Interviewer: The target is a DUF2513 domain-containing protein from Veillonella, possibly just one domain of it.

Target sequence: MKIDYSLCRDILLTVQNSPLPSVNNNDSINFPDINRIIIDYHIHILVYNGLLSGKNASSKSRDYLYLDLALTHDGQQFVDLLSSDTIWNKVKDYAIQKAIPLTFDTLIHIAQSLL

Starting minibinder: SPEDEKGLAVILEVMKEATEDYLRNGLGDPVALRPFVEKMRSLMKNAGEVMDHMVEDAERKALQQ

Predicted structure:
């Protein structure tokens, strides 16, 4: 499954906007018209890449389940840099124009160069 | 299965931690109760789903004997 970095940003924003330091689990994070399996996979990608922390409760009943999802320092930095739709679109357009592969690291690097 | 047992153990540990935190920091705070109850209900739902799968798995294996 290809990583959707726009979905990753939306997940991180959802966690940042929580009134609590963490959200209870994957089911606290919902988007209309996006399949639960896709959201769960991207939560896993964010935990694996160190943008979210969470307690791994994955099982045969559910492939990717994390409890107490919270932004890490890197996740907070990512959202702080890329929460503006204007900056987000400029960063994506720059990456396309320069043929830079989209990764969490390249997105952060480009955003920092625009500041 | 070992994956289900691990997943269930993690859920139960988080339930224990949430309960201990509420008893330590939440008693006497009227705004702490609802978030705690909501968290516990969510954790119980997750645990129920794992336990249901464990029962179904055990019953399927018993029919294969």
């Amino acid at each position: 499954m290809k990583i959707d970095y726009s979905l990753c940003r939306d997940i991180l924003l959802t966690v940042q906007n929580s009134p609590l330091p963490s959200v209870n689990n994957n089911d606290s994070i919902n988007f209309p018209d996006i399949n639960r399996i896709i959201i769960d996979y991207h939560i896993h990608i964010l935990v694996y890449n160190g943008l979210l922390s969470g307690k791994n409760a994955s099982s045969k009943s559910r492939d990717y389940l994390y409890l107490d999802l919270a932004l890490t320092h890197d996740g907070q930095q990512f959202v702080d840099l890329l929460s503006s739709d204007t900056i987000w679109n400029k960063v994506k357009d720059y990456a396309i124009q320069k043929a830079i592969p989209l990764t969490f690291d390249t997105l952060i690097h480009i955003a920092q160069s625009l500041l | 299965s070992p994956e289900d047992e691990k997943g269930l153990a993690v859920i139960l540990e988080v339930m224990k931690e949430a309960t201990e935190d509420y008893l330590r920091n939440g008693l006497g705070d009227p705004v702490a109760l609802r978030p705690f109850v909501e968290k516990m209900r969510s954790l119980m739902k997750n645990a129920g789903e794992v336990m249901d799968h464990m029962v179904e798995d055990a019953e399927r294996k018993a029919l294969q004997q």

Designer: The structures and binding outcomes here are all computed, with no measurements behind them.

Interviewer: The first step is K6R/G7A/V31E. Binder K6 and V31 have no lasting target contact, and G7 grazes target A57, S58 and S59. Does the variant bind more or less avidly?

Designer: More avidly, the predictions say, so it becomes the parent sequence. R6 hydrogen-bonds to the backbone of target N56 and S58, A7 packs against A57 and S59, and E31 makes no steady contact. Arginine's several donors and alanine's methyl probably suit this loop, though their contributions can't be separated.

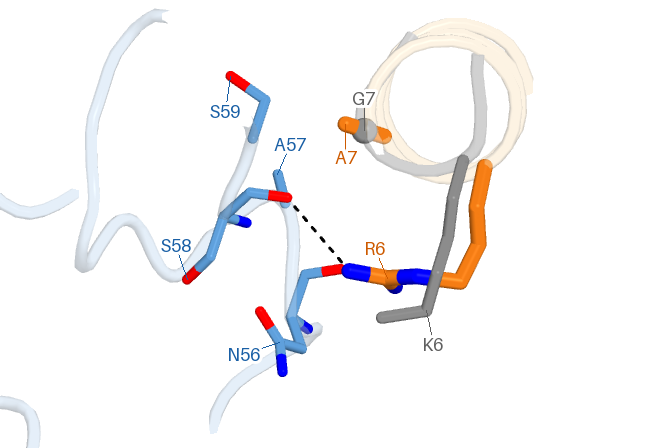
G7A and K6R beside target N56, A57, S58 and S59, with old side chains gray, new ones orange and target residues blue. These views use one predicted model apiece and draw its polar contacts as dashes; some don't hold up in repeat predictions, and the text doesn't count them.

Interviewer: Next is L43Q/D57A, in the second helix. Binder L43 rests on target L67, and binder D57 skims target K60. Would this mature affinity?

Designer: No, predicted affinity erodes, and the parent stays. Q43 still meets L67 and bonds to the target's N24 backbone, but binder A57 loses touch and binder N46 loses its hydrogen bond to target N25. The new bond may not repay those losses.

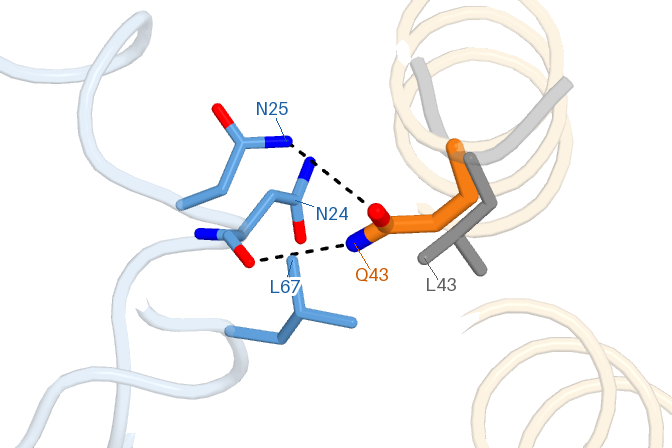
L43Q with target N24, N25 and L67.

Interviewer: In D4A/L43A, binder D4 lies against target K60 and hydrogen-bonds to its backbone, while L43 meets target L67. Better or worse than the parent?

Designer: Far worse in the model, with no reliable bound arrangement, so both swaps are dropped. Alanine cannot make aspartate's side-chain hydrogen bond, which may matter, but the swaps aren't tested separately.

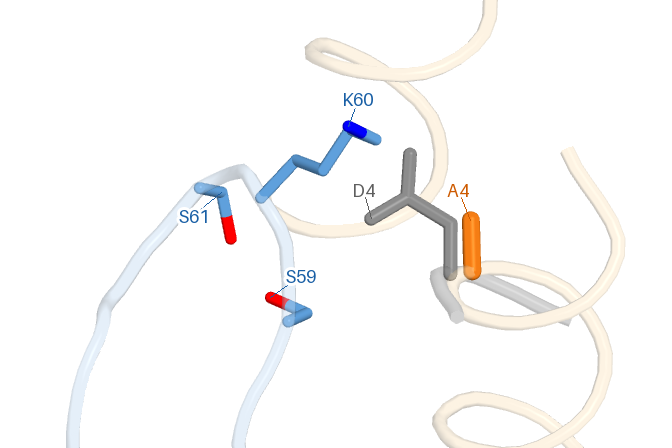
D4A overlaid on the parent's pose, near target S59, K60 and S61.

Interviewer: D4M/R6F replaces the binder residues that bond to the target backbone, D4 at K60 and R6 at N56 and S58. Does it reduce affinity?

Designer: Yes, predicted affinity falls sharply, and we keep the parent. No convincing complex emerges. Hydrophobic side chains would probably leave those backbone groups without good partners.

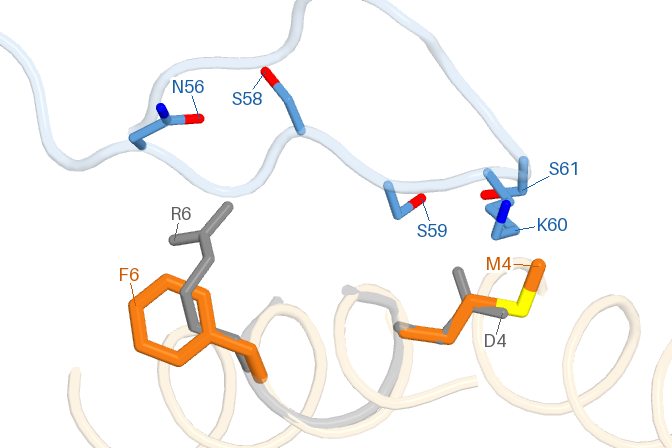
R6F and D4M overlaid on the parent's pose, with target N56, S58, S59, K60 and S61.

Interviewer: Say we engineer I11M/D57N. Binder I11 sits against target A57 and L67, and D57 brushes target K60. Gain, loss or no real change?

Designer: A large predicted loss, so it is set aside. M11 keeps only A57, and N57 has no lasting contact. Binder A7 and V10 also leave target S59 and K55, suggesting that the first helix sits differently without the branched isoleucine.

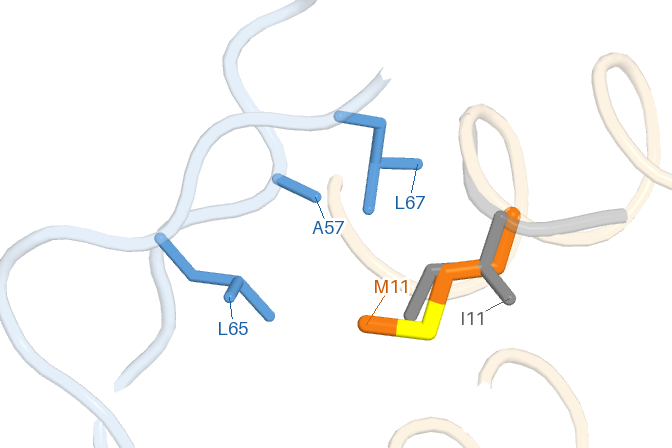
I11M with target A57, L65 and L67.

Interviewer: E3A/I11H changes binder E3, which leans on target S59, and I11, between target A57 and L67. More or less avid?

Designer: Less avid in the prediction, and the parent stands. A3 only grazes target S58, H11 keeps only L67, and binder N46 loses its bond to target N25. A polar ring may fit this hydrophobic patch poorly.

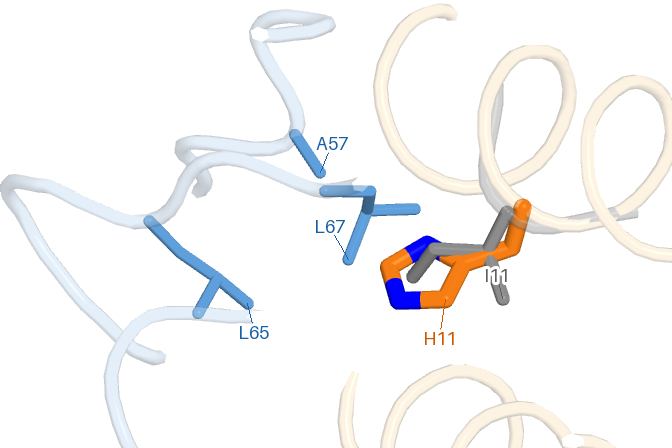
I11H with target A57, L65 and L67.

Interviewer: Would E3Q/E38A mature affinity? Binder E3 meets target S59, and E38 lightly touches target N24.

Designer: No, modelled affinity erodes badly, so neither swap stays. Q3 moves onto target K60, and A38 makes no steady contact. Binder D4, V10 and I11 lose their packing against target K60, K55 and L67, respectively. Removing negative charge near a lysine-bearing loop may contribute.

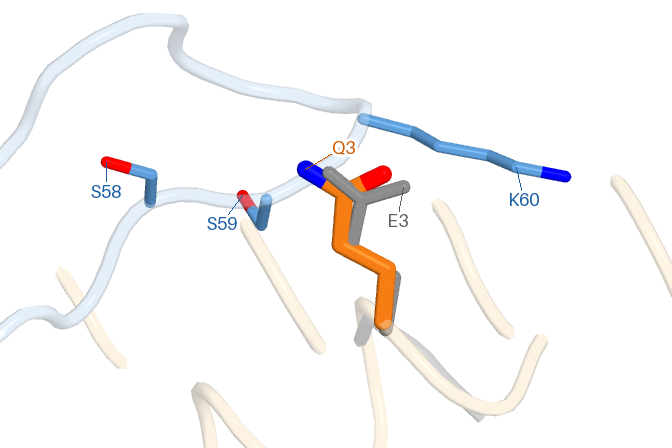
E3Q with target S58, S59 and K60.

Interviewer: Now A7Q/E17L/K39P. Binder A7 nestles against target A57 and S59. E17 pairs with target K55, though near the like-charged D68. K39 touches target N24 and pairs with D68. Better or worse?

Designer: Predicted to be far worse, and discarded. The model cannot place the binder with confidence. The swaps remove salt bridges, enlarge a snug residue and put proline in a helix, and any of these could be responsible.

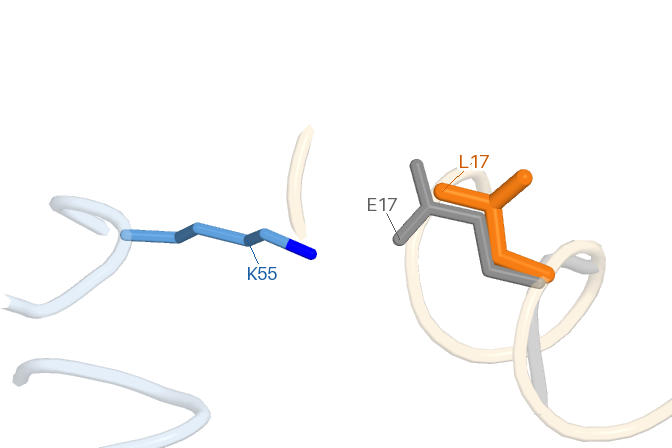
E17L overlaid on the parent's pose, beside target K55.

Interviewer: In S1D/P35L, binder S1 rests against target K60, and P35 has no regular partner. Does affinity drop?

Designer: No, predicted affinity rises, and this is the new parent sequence. D1 keeps the K60 contact and adds a salt bridge, while L35 reaches target L20. Charge pairing, hydrophobic contact and removing a helical proline could all help.

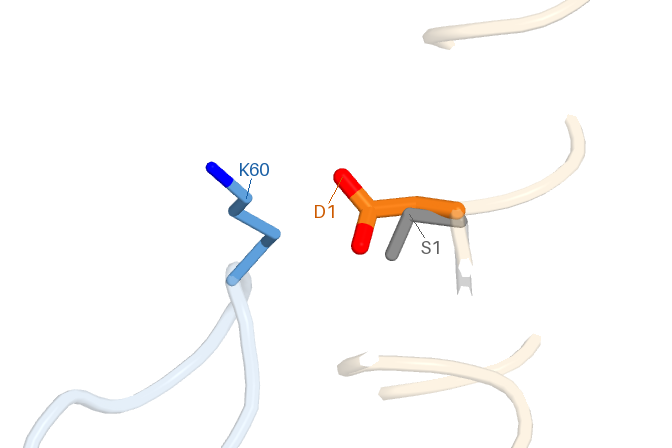
S1D beside target K60.

Interviewer: Say we make E3D/H53V. Binder E3 now lies against target S59 and K60, and H53 against K60 and S61. Gain or loss?

Designer: No real change is predicted, so the parent remains. V53 keeps histidine's contacts, suggesting that the ring is dispensable. D3 only skims target S58 and S59, and binder A7 leaves S59, but a new salt bridge from binder D57 to K60 may compensate.

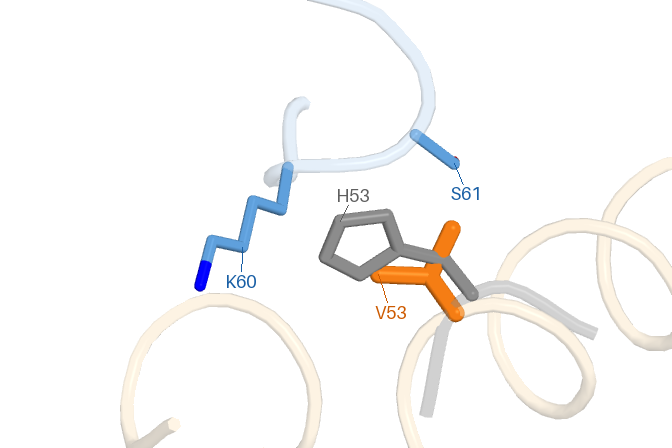
H53V with target K60 and S61.

Interviewer: D4E/I11L alters binder D4, bonded to the target's K60 backbone, and I11, against target A57 and L67. More or less avid?

Designer: Much less avid, the model says, and we drop it. L11 keeps isoleucine's partners, but E4 loses the hydrogen bond and merely brushes target S59, K60 and S61. Binder A7 also leaves S59. I suspect aspartate's length matters as well as its charge, though leucine may share the blame.

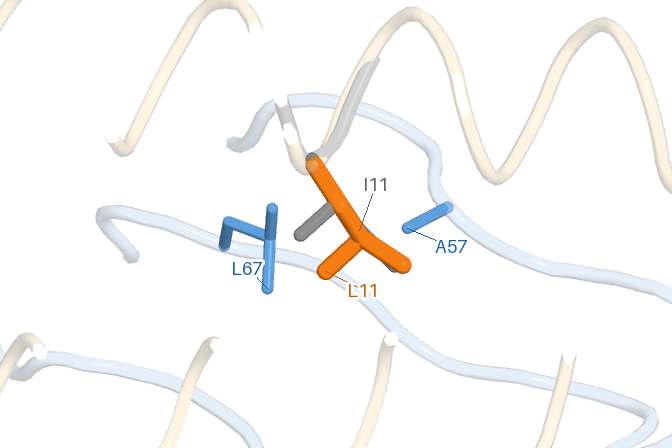
I11L with target A57 and L67.

Interviewer: Next, D1E/A7G/L35F. Binder D1 pairs with target K60, A7 meets target A57 and S59, and L35 meets target L20. Does this mature affinity?

Designer: No, computed affinity erodes, and the parent holds. E1 touches K60 without the salt bridge, F35 keeps L20, and G7 only grazes target A57 and S58. Binder V10 and V50 gain contacts, but R6 loses its backbone bonds. Alanine's methyl may help seat the helix against the loop.

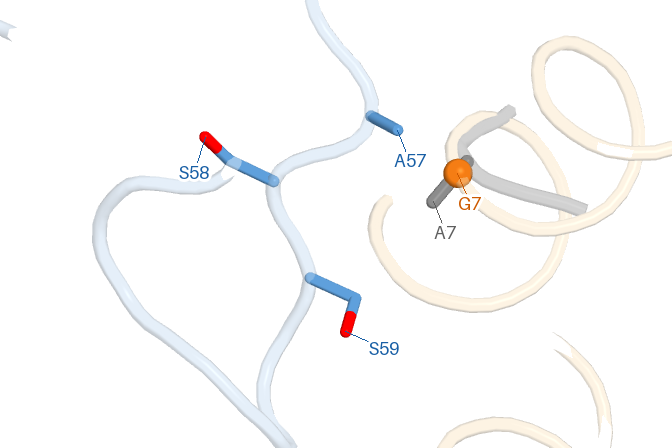
A7G with target A57, S58 and S59.

Interviewer: D1I/E38D/E49Q replaces binder D1, the partner of target K60, plus E38 and E49, which skim target N24 and S61. Better or worse?

Designer: About the same in the model, so we stay with the parent. I1 loses contact, while D38 and Q49 remain marginal. Binder D57 picks up a salt bridge to K60, so that lysine can apparently take its acidic partner from elsewhere.

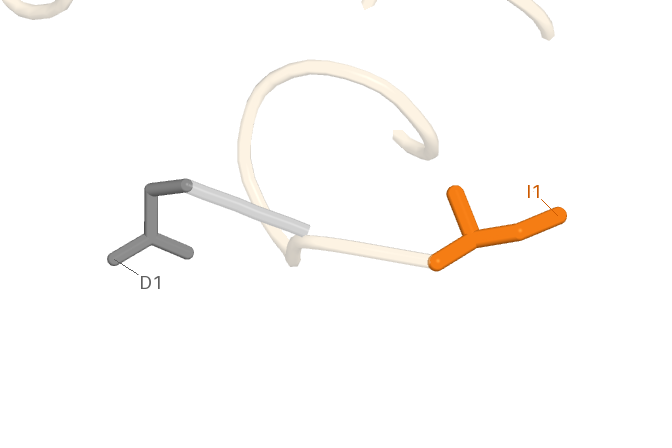
D1I with the old binder overlaid on the new pose, and no target residue near enough to draw.

Interviewer: In D1N/A7V/N46L, binder D1 pairs with target K60, A7 meets target A57 and S59, and N46 rests on target L65. Does affinity fall?

Designer: Yes, steeply in the prediction, so the variant is dropped. N1 loses contact, while V7 and L46 keep their partners. Binder E3 takes over D4's bond to the K60 backbone, and V10 and I11 leave target K55 and A57. Valine's extra bulk may displace the first helix, but that swap isn't isolated.

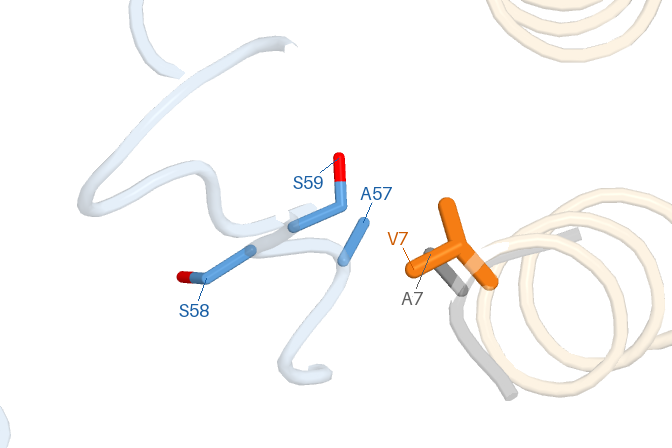
A7V with target A57, S58 and S59.

Interviewer: Say we try E3H/V10S. Binder E3 lies against target S59 and K60, and V10 against target K55. Gain or loss?

Designer: A large modelled loss, leaving the parent in place. H3 only brushes target S58 and S59. S10 keeps K55 and bonds to the target's N56 backbone, but binder R6 loses its bonds, and E13 replaces E17 as K55's partner. The new polar contacts seem to displace more useful ones.

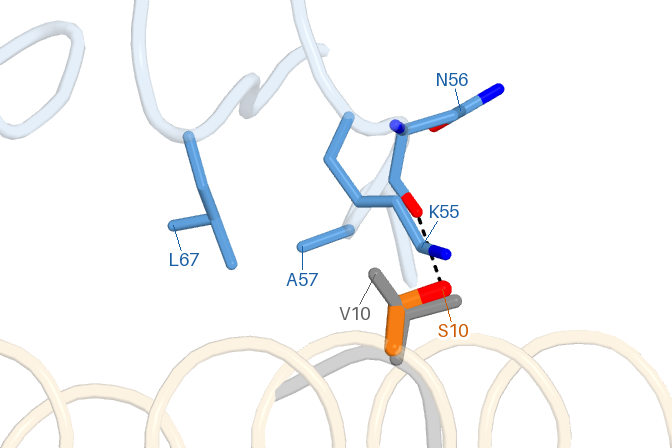
V10S with target K55, N56, A57 and L67.

Interviewer: R6L/V10P/E49D changes binder R6, bonded to target N56 and S58, V10, against target K55, and E49, grazing target S61. More or less avid?

Designer: Far less avid by prediction, so none is kept. L6 loses contact, P10 meets target K55 and A57, and D49 stays marginal. Binder A7 comes off the loop, and E3 leaves target S59. Leucine cannot replace arginine's hydrogen bonds, and proline probably distorts the helix.

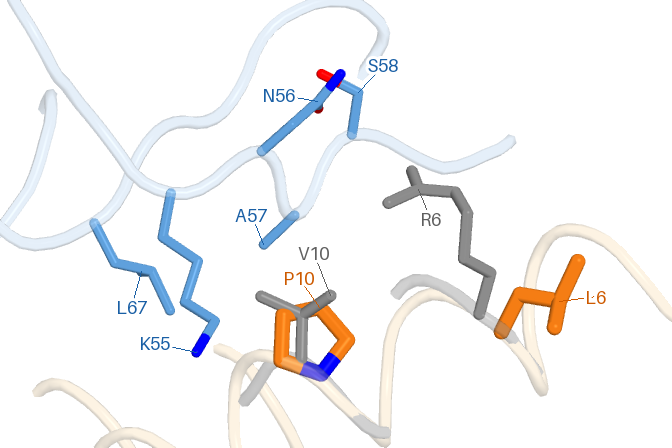
V10P and R6L with target K55, N56, A57, S58 and L67.

Interviewer: Would S42E/L43S mature affinity? Binder S42 hydrogen-bonds to target N25, and L43 rests on target L67.

Designer: No, predicted affinity stays flat, and the parent is retained. E42 lies against target N24 and bonds to it, S43 loses contact, and binder V10 gains target A57. Those gains may offset the missing leucine, which evidently isn't indispensable.

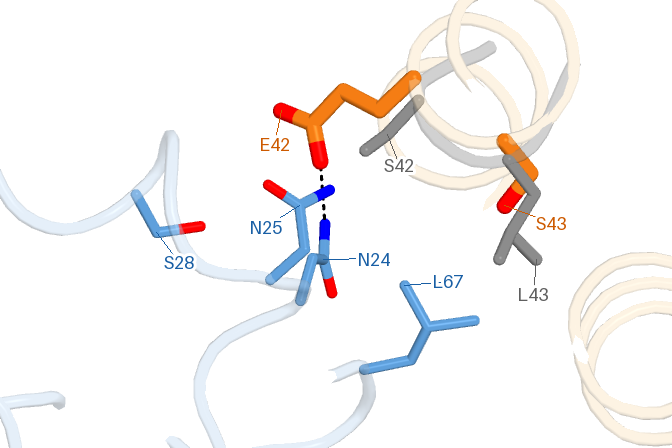
S42E and L43S with target N24, N25, S28 and L67.

Interviewer: In E17D/E38R, binder E17 pairs with target K55 near D68, and E38 skims target N24. Better or worse than the parent?

Designer: Far worse in the model, with no dependable pose, so it is discarded. Aspartate may be too short to reach K55, or the charge reversal at 38 may be disruptive. There are no contacts to decide between them.

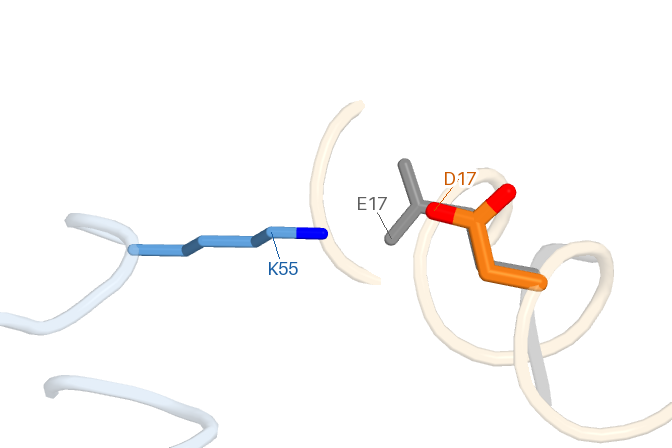
E17D beside target K55.

Interviewer: Then K16R/N46L. Binder K16 has no steady target contact, and N46 rests on target L65. Does it reduce affinity?

Designer: No, predicted affinity increases, and both swaps are carried forward. L46 packs against target N25 as well as L65, R16 has no lasting contact, and binder I11 leaves target A57. Leucine probably suits the hydrophobic L65 better, though R16 could help indirectly. The predicted loss with D1N/A7V/N46L therefore likely reflects its other swaps.

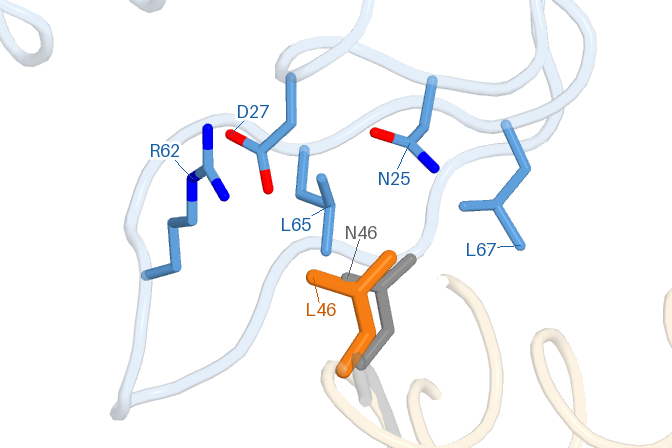
N46L with target N25, D27, R62, L65 and L67.

Interviewer: Which design is best overall?

Designer: That last one, combining S1D/K6R/G7A/K16R/V31E/P35L/N46L. It is predicted to bind far better than the start, with a confidently modelled interface.

Final sequence: DPEDERALAVILEVMREATEDYLRNGLGDPEALRLFVEKMRSLMKLAGEVMDHMVEDAERKALQQ

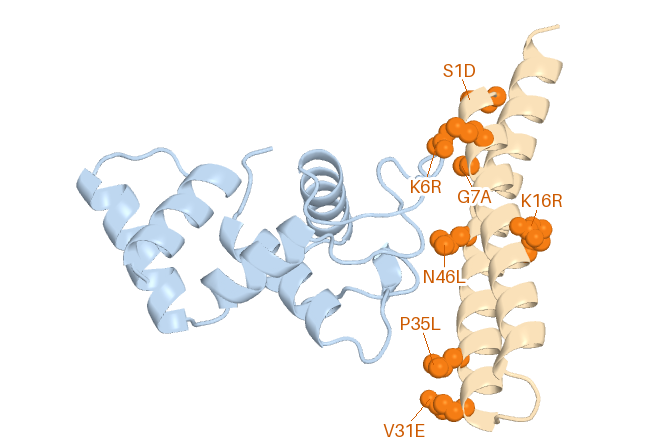
The final complex, with the target pale blue, the binder pale orange and side chains that differ from the start as orange spheres.

Interviewer: What does this target want from a binder?

Designer: The predictions favor a first helix fitted closely to the target loop from K55 to S61. That means aspartate at binder position 4 and arginine at 6 for backbone hydrogen bonds, a small alanine at 7, and valine at 10. They favor glutamate at 17 for target K55, and an acid near K60, supplied here by D1.

Binder V14, L43 and L46 cover the target's L67 and L65, while K39 pairs with target D68 and S42 bonds to N25. Positions 42, 43 and 53 allow some variation. I11 and L35 show no steady contact in the final model, although every variant replacing I11 has weaker predicted binding.

The predictions argue against prolines within the helices, glycine or bulk at 7, losing the acid at 3, and changing the side-chain length at 4 or 17. Since the swaps come in groups, each single-position preference remains an inference.